# Interface edits in a minibinder against a DUF551 protein

The target is a DUF551 domain-containing protein from Streptomyces.

Target sequence: MSEFIMPAGEEAHEILLDIAEEMVTIFHISRAEAVARINQAWGTQSFDEEPILLGHELPEHWAYAIYYVGDVPYWEAAADRSQWQVKEPPPSNSPMWTINPDA

Starting binder sequence: NNDEGLTPEQKAEKAKQRKHAKRKIRLYKQFVSLYNNGDGEGAEEILALIYFIRGKIEDVIETYFPDEVFDLQ

This is the structural model for those sequences.
């Protein structure tokens, strides 16, 4: 039933939803794309057992970690953001697209 | 309660930080449980994480909720 392909307990699922929402807000991408990018980044992980490390950082932190290549200093107002490389989204035929982007 | 005079943006940020503080407290308690119930392997690393997370919780509370009490038990 979950749009996320990895195991996740209730708390982890709530955090994953918040991360997707942050990605939509910050990067101006569709929710279908945000979910696909989360699935690509963490599809082989498991978040169904404590401790739930996702809770250590704000969803904003994870949003930047998933969207950009490498660690970007998103907290620095003076950072030269033109140097940051956006990760490619999953290919359109990938099973990571659990939400139909054409809906 | 110190919400009077806050803009909608400030209220939204405070609500986000409250949710985050509650998640950090839950994680803190999970690590404390792991430390208390463990076999001693990695105990020093777990204890260091407990103190680090507690410090971060205190920072958030001091910044956004200085007049509130949060239960870390």
């Amino acid at each position: 039933m979950s749009e996320f392909i990895m195991p996740a307990g209730e708390e982890a699922h709530e955090i994953l939803l918040d991360i997707a929402e942050e990605m939509v807000t910050i990067f101006h991408i569709s929710r279908a794309e945000a979910v696909a990018r989360i699935n690509q980044a963490w599809g082989t992980q498991s978040f169904d057992e404590e401790p739930i490390l996702l809770g250590h950082e704000l969803p904003e932190h994870w949003a930047y970690a998933i969207y950009y290549v490498g660690d970007v200093p998103y907290w620095e107002a003076a950072a030269d953001r033109s140097q940051w490389q956006v990760k490619e989204p999953p290919p359109s035929n990938s099973p990571m697209w659990t939400i139909n982007p054409d809906a | 309660n110190n919400d009077e005079g806050l803009t909608p943006e400030q209220k939204a940020e405070k609500a986000k930080q409250r949710k985050h503080a509650k998640r950090k407290i839950r994680l803190y308690k999970q690590f404390v449980s792991l430390y208390n119930n463990g076999d001693g392997e990695g105990a020093e690393e777990i204890l260091a994480l407990i103190y680090f997370i507690r410090g971060k919780i205190e920072d958030v509370i001091e910044t956004y909720f200085p007049d509130e009490v949060f239960d870390l038990q």

All structures and changes in binding are computed predictions, and none is confirmed by measurement.

## Binder helix 1 and the loops

The first candidate carries H to Y at position 20 in helix 1, with G to H at position 42 and Q to N at position 73 in loops. The predicted verdict is an improved binder. H20 lies against target E57 and L58, whereas Y20 covers target L58 and P59, a nonpolar patch that may suit the larger ring. Binder K24 and F52 lose contacts with target H56. Neither loop position makes steady contact, although the contribution of Y20 is not isolated. All three edits enter the parent sequence.

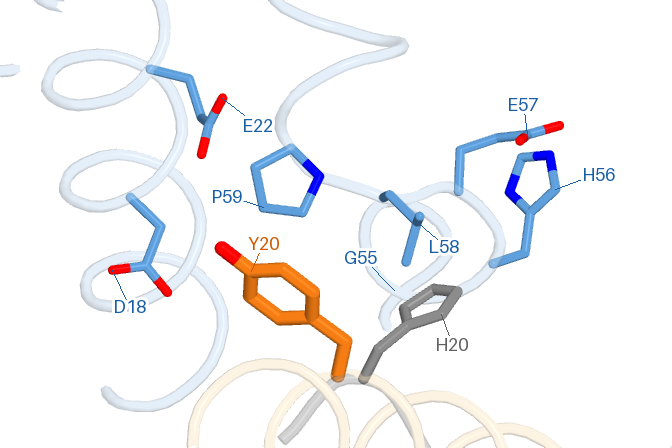
H to Y at position 20 near target E57, L58 and P59, with the old side chain gray, the new one orange and target residues blue. In every panel, a dashed line is a polar contact in that particular model; only those that persist from model to model count as bonds in the text.

The next candidate combines R to Q at position 26, L to P at position 27 and L to F at position 34. All told, it is predicted to bind far more weakly, and no reliable complex emerges. In the parent sequence, R26 forms a salt bridge with target E11, and L27 rests on target P51, I52, L53 and H56. Glutamine removes the charge, and proline probably distorts the helix.

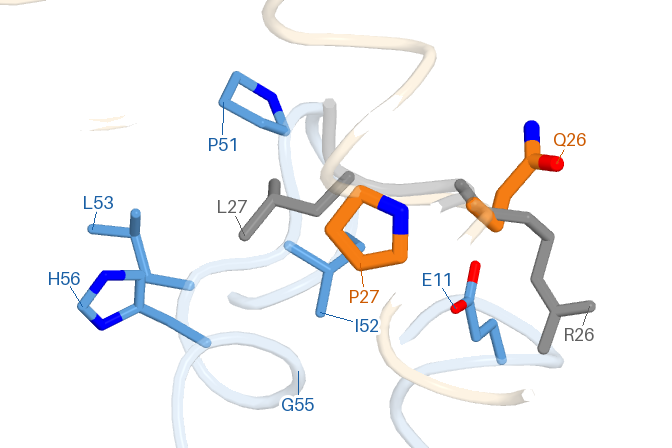
L to P at position 27 and R to Q at position 26, with target E11, P51, L53 and H56.

With Y to F at position 20, Q to E at position 30 and L to I at position 34, the computed interface is far worse, and the binder's placement is uncertain. Q30 ordinarily touches target E50 and P51 and hydrogen-bonds to the backbone of target I52. Glutamate lacks the amide donor and may be repelled by target E50, though the other edits could contribute.

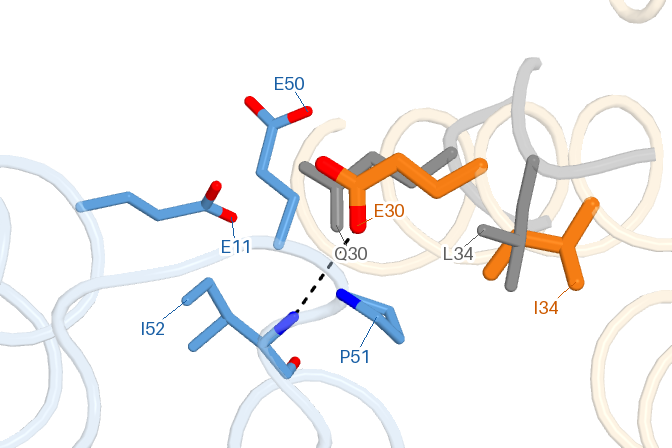
Q to E at position 30 and L to I at position 34, with target E50, P51 and I52.

When introduced together, R to I at position 23 and R to K at position 26 greatly impair predicted binding. K26 retains the salt bridge to target E11. I23, however, exchanges arginine's packing on target I15 and salt bridge to target D18 for a contact with target G55. Binder K19 and Y20 gain contacts, while L27 and Q30 lose some. The missing charge at position 23 is a plausible cause.

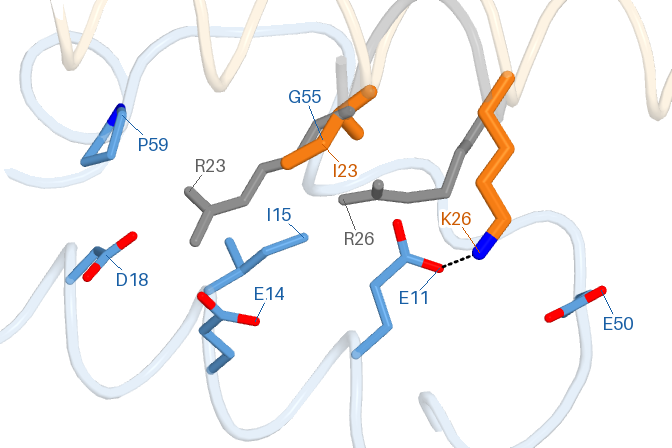
R to I at position 23 and R to K at position 26, with target E11, I15, D18 and G55.

For R to S at position 26 with L to R at position 34, modelled binding strength is lower than for the parent sequence. Serine only grazes target E11, and R34 scarcely reaches target P51. Binder Q30 gains a hydrogen bond to target E11, which apparently does not make up for the lost salt bridge.

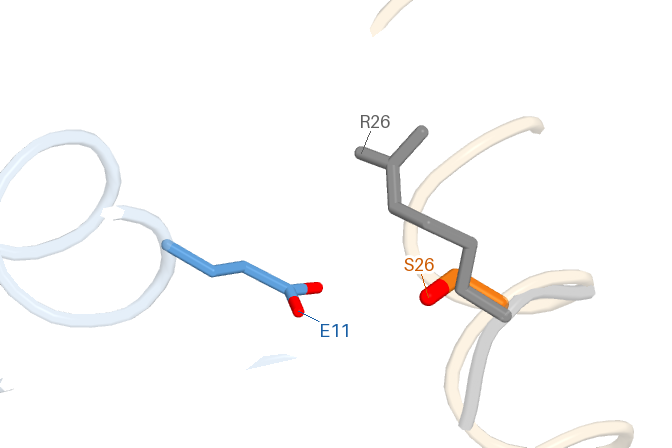
R to S at position 26, with target E11.

Following K to G at position 19 and F to M at position 31, the binder is expected to bind less tightly. Glycine gives up a salt bridge to target D18 and may loosen the helix. M31 keeps phenylalanine's contact with target P51 but not with target L53. New packing of R23 on target G55 and L34 on target P51 seems insufficient to compensate.

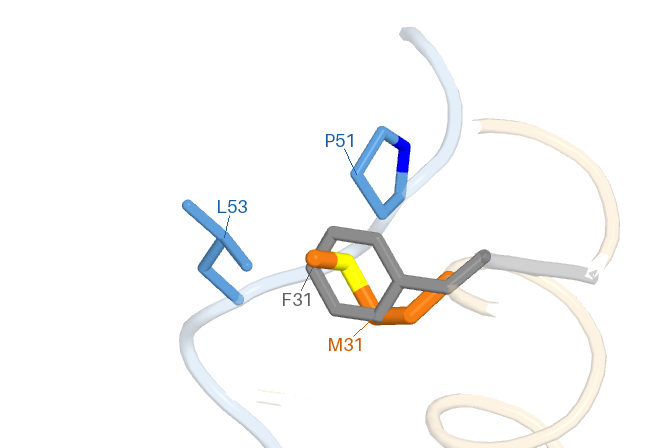
F to M at position 31, with target P51 and L53.

## The middle of helix 1

Another candidate carries R to Y at position 23, K to G at position 24 and F to N at position 31. The prediction is a severely impaired binder with no dependable bound structure. K24 only skims the target, so removing the R23 salt bridge or the nonpolar F31 ring is a likelier cause, although glycine could also destabilize the helix.

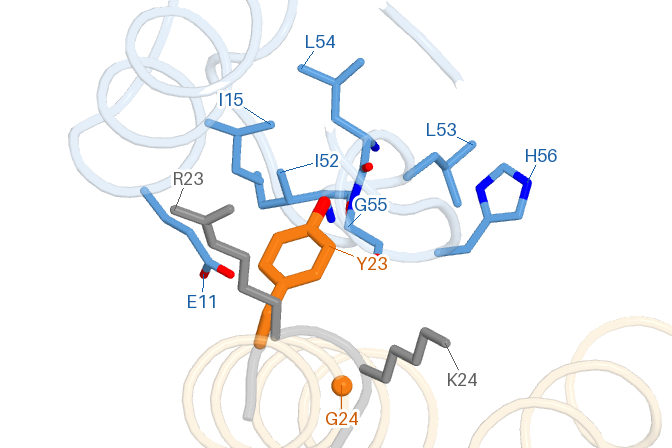
R to Y at position 23 and K to G at position 24, overlaid on the parent pose near target I15, G55 and H56.

Taken together, Y to F at position 20, R to Y at position 26 and L to I at position 27 give much weaker predicted binding. The new contacts cannot be assigned reliably. Tyrosine cannot form a salt bridge with target E11, and beta-branched isoleucine may fit less well than leucine between target P51 and H56.

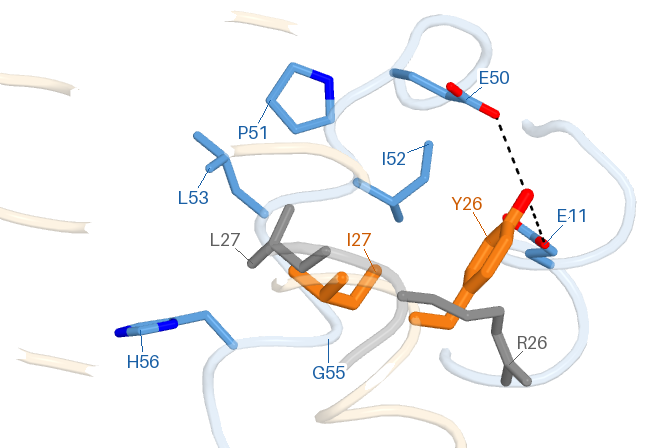
L to I at position 27 and R to Y at position 26, with target E11, P51, L53 and H56.

For R to T at position 23 alone, the predicted interface is far worse than that of the parent sequence, with no well-defined arrangement. This candidate isolates the importance of R23. Short, neutral threonine presumably replaces neither the long chain lying on target I15 nor the charge paired with target D18.

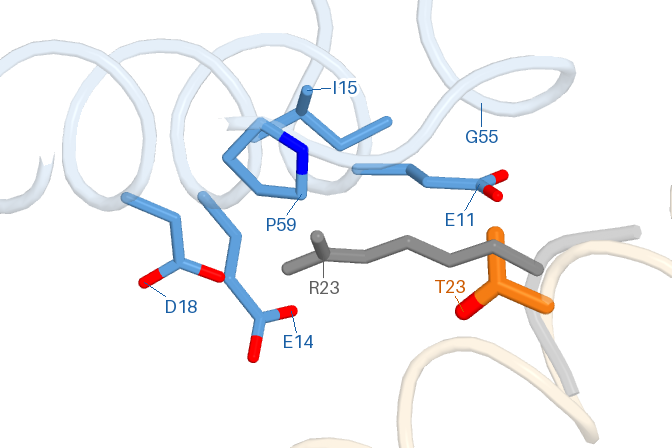
R to T at position 23, with target E14, I15 and D18.

Introducing R to H at position 23 and K to F at position 24 sharply impairs computed binding and leaves the complex unresolved. Histidine is shorter than arginine and mostly neutral, so it probably pairs poorly with target D18. The effect of F24 cannot be separated.

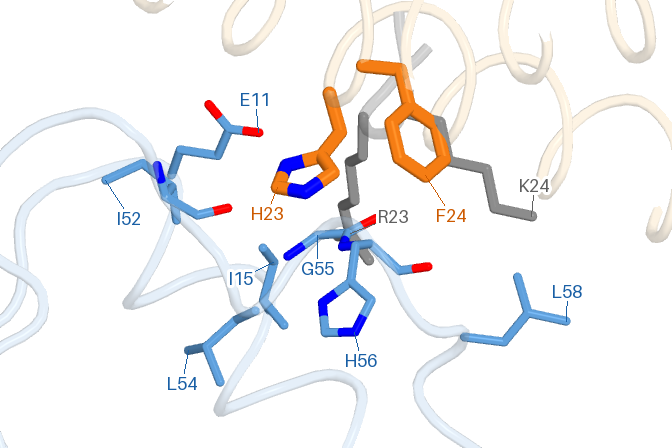
R to H at position 23 and K to F at position 24, overlaid on the parent pose near target I15, H56 and L58.

With Y to R at position 20, predicted binding strength is far lower, and the binder finds no convincing placement. Although the site is acidic, Y20 sits on the nonpolar target residues L58 and P59, where a ring probably serves better than a flexible, charged chain. The parent sequence remains the first candidate.

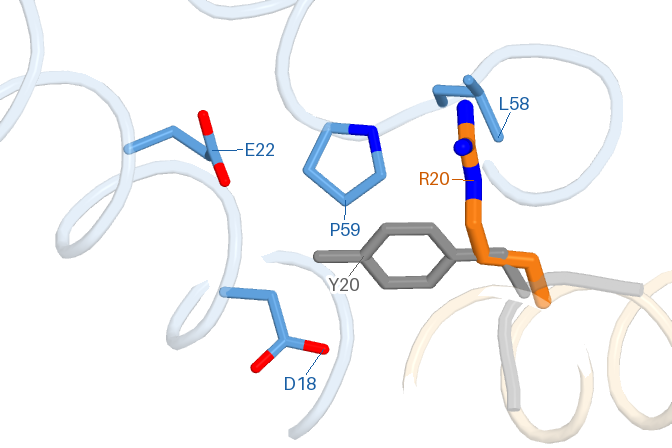
Y to R at position 20, overlaid on the parent pose near target D18, E22, L58 and P59.

## The surface around target P51 and E11

Following F to L at position 31, the binder is expected to bind more tightly. Leucine keeps the contact with target P51 and gives up that with target L53. Binder I53 in helix 2 now meets target H56, while L27 loses target I52. The smaller side chain may let the helices settle differently, but the contacts do not clearly explain the gain. L31 joins the parent sequence.

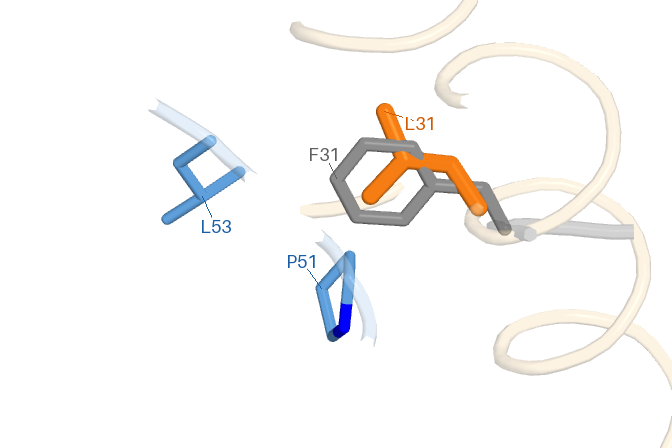
F to L at position 31, with target P51 and L53.

For R to I at position 26, the computed verdict is a greatly impaired binder. The salt bridge to target E11 gives way to a marginal touch. Because this edit stands alone, it supports the inference that position 26 needs a long, positive side chain.

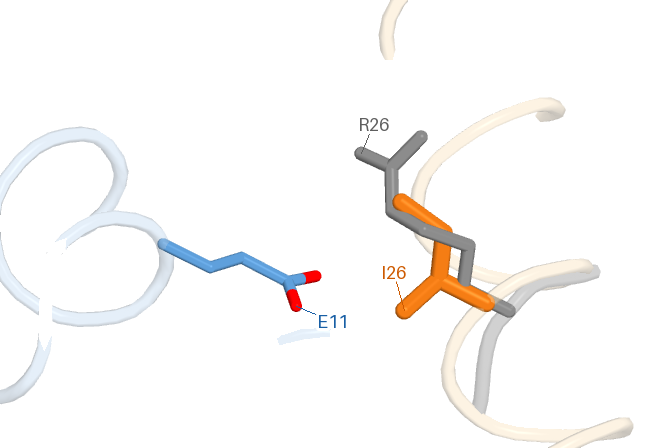
R to I at position 26, with target E11.

Overall, the candidate with Y to E at position 20 and L to T at position 27 is predicted to bind far more weakly. Its bound geometry is unreliable. Glutamate brings negative charge to an acidic site, and threonine probably cannot reproduce leucine's packing on target P51, L53 and H56. Either edit could be responsible.

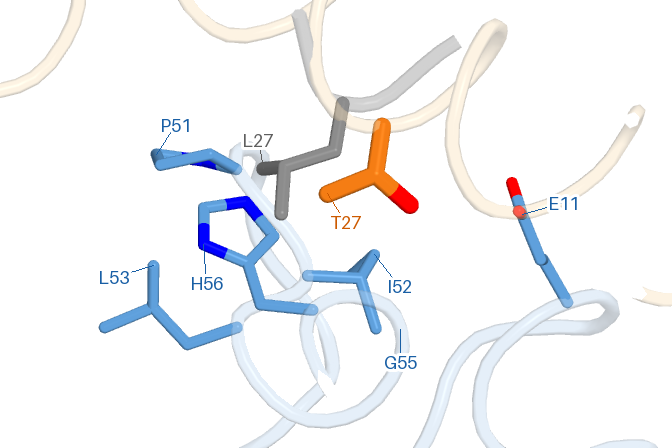
L to T at position 27, with target P51, L53 and H56.

## Target H56 and the flanking contacts

With K to L at position 24 and I to V at position 53, the modelled interface is far better than that of the parent sequence. K24 only brushes target G55, H56 and L58, whereas L24 packs against target H56, a contact that binder position 53 gives up. Y20 leaves target P59 to lie on target H56 and hydrogen-bond to its backbone, and Q17 reaches target L58. A nonpolar residue at position 24 may seat helix 1 more snugly, although neither edit is tested alone. Both are carried forward.

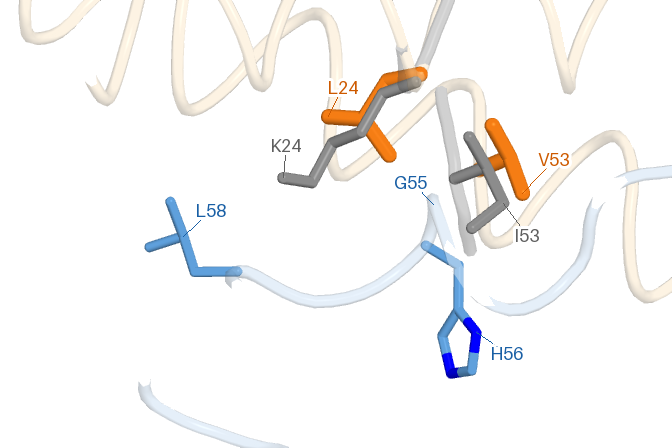
K to L at position 24 and I to V at position 53, with target G55, H56 and L58.

When added to this parent sequence, K to F at position 19, Q to Y at position 30 and L to K at position 34 strongly impair predicted binding. No trustworthy complex results. The replaced residues supply a salt bridge to target D18, a hydrogen bond to the backbone of target I52 and packing on target P51, respectively, and any of these may matter.

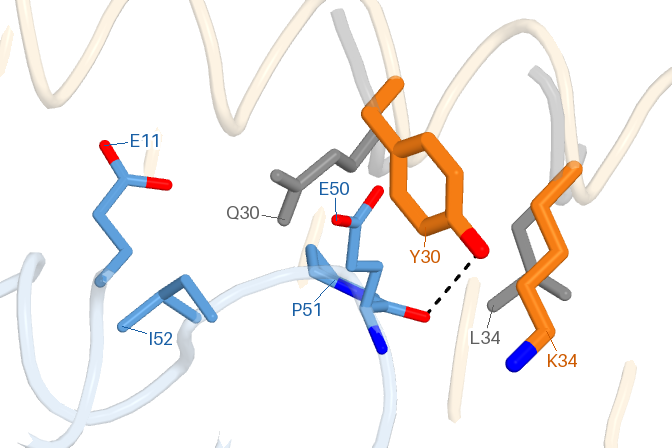
Q to Y at position 30 and L to K at position 34, with target E50, P51 and I52.

For K to R at position 19, L to T at position 24 and L to W at position 31, computed binding strength is much lower. R19 preserves the salt bridge to target D18, T24 loses target H56, and W31 spreads across target P51, G55 and H56. The binder shifts, so that Y20 moves from target H56 to target D18 and E22, and Q17 leaves target L58. The bulky tryptophan, the smaller threonine or both may displace the helix.

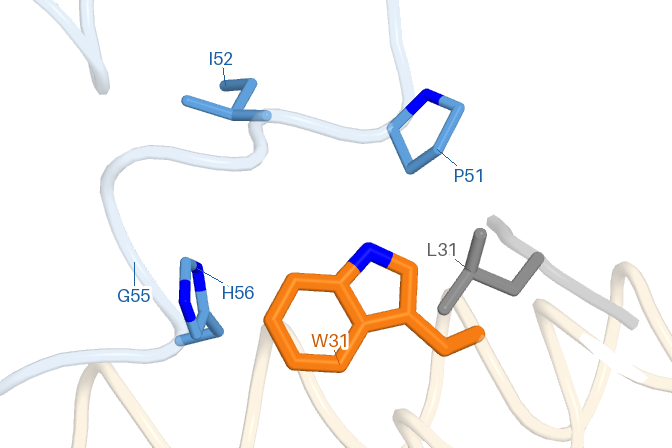
L to W at position 31, with target P51, G55 and H56.

After R to E at position 23, the binder is expected to bind far less tightly, and its orientation is undetermined. Reversing the charge probably turns attraction to target D18 into repulsion. The edit is not retained.

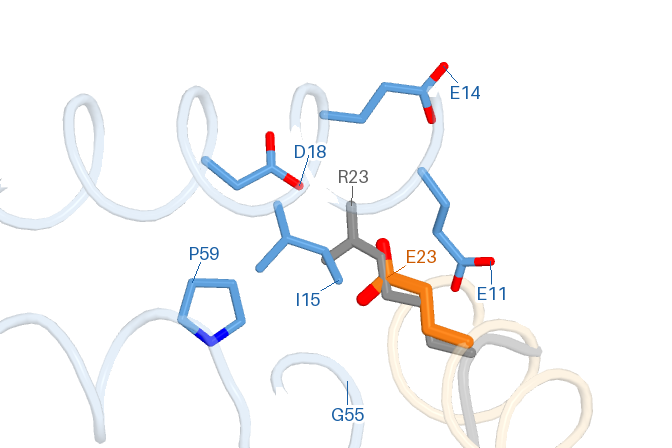
R to E at position 23, overlaid on the parent pose near target E14, I15 and D18.

## The whole interface

The best design carries Y20, L24, L31, H42, V53 and N73. It has a confidently modelled interface and is predicted to bind far better than the starting binder.

Final sequence: NNDEGLTPEQKAEKAKQRKYAKRLIRLYKQLVSLYNNGDGEHAEEILALIYFVRGKIEDVIETYFPDEVFDLN

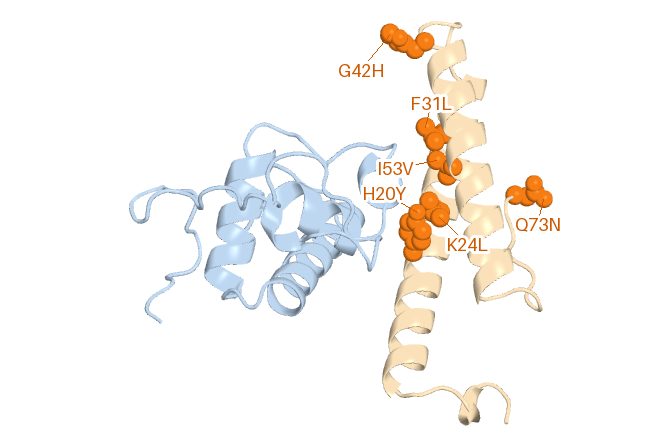
The final complex, with the target pale blue, the binder pale orange and side chains that differ from the start as orange spheres.

The predictions favor a helix that presents long, positive side chains to the target's acidic helical face. Single edits give the clearest support to R23, against target I15 and D18, and R26, against target E11. Binder K16, K19 and K56 add salt bridges to target E22, D18 and E57, respectively.

Along the target's stretch from P51 to L58, the predictions favor mostly nonpolar packing: tyrosine at position 20 and leucines at positions 24, 27, 31 and 34, supported by binder Q17 and F52. Y20 and Q30 also hydrogen-bond to the target backbone. Within this group, only positions 20 and 31 are tested singly, so the other preferences are more tentative.

The predictions disfavor removing the positive charge at position 23 or 26 and placing a charged residue at position 20. Combined edits also suggest avoiding glycine or proline in helix 1, glutamate at position 30 and a side chain as bulky as tryptophan at position 31.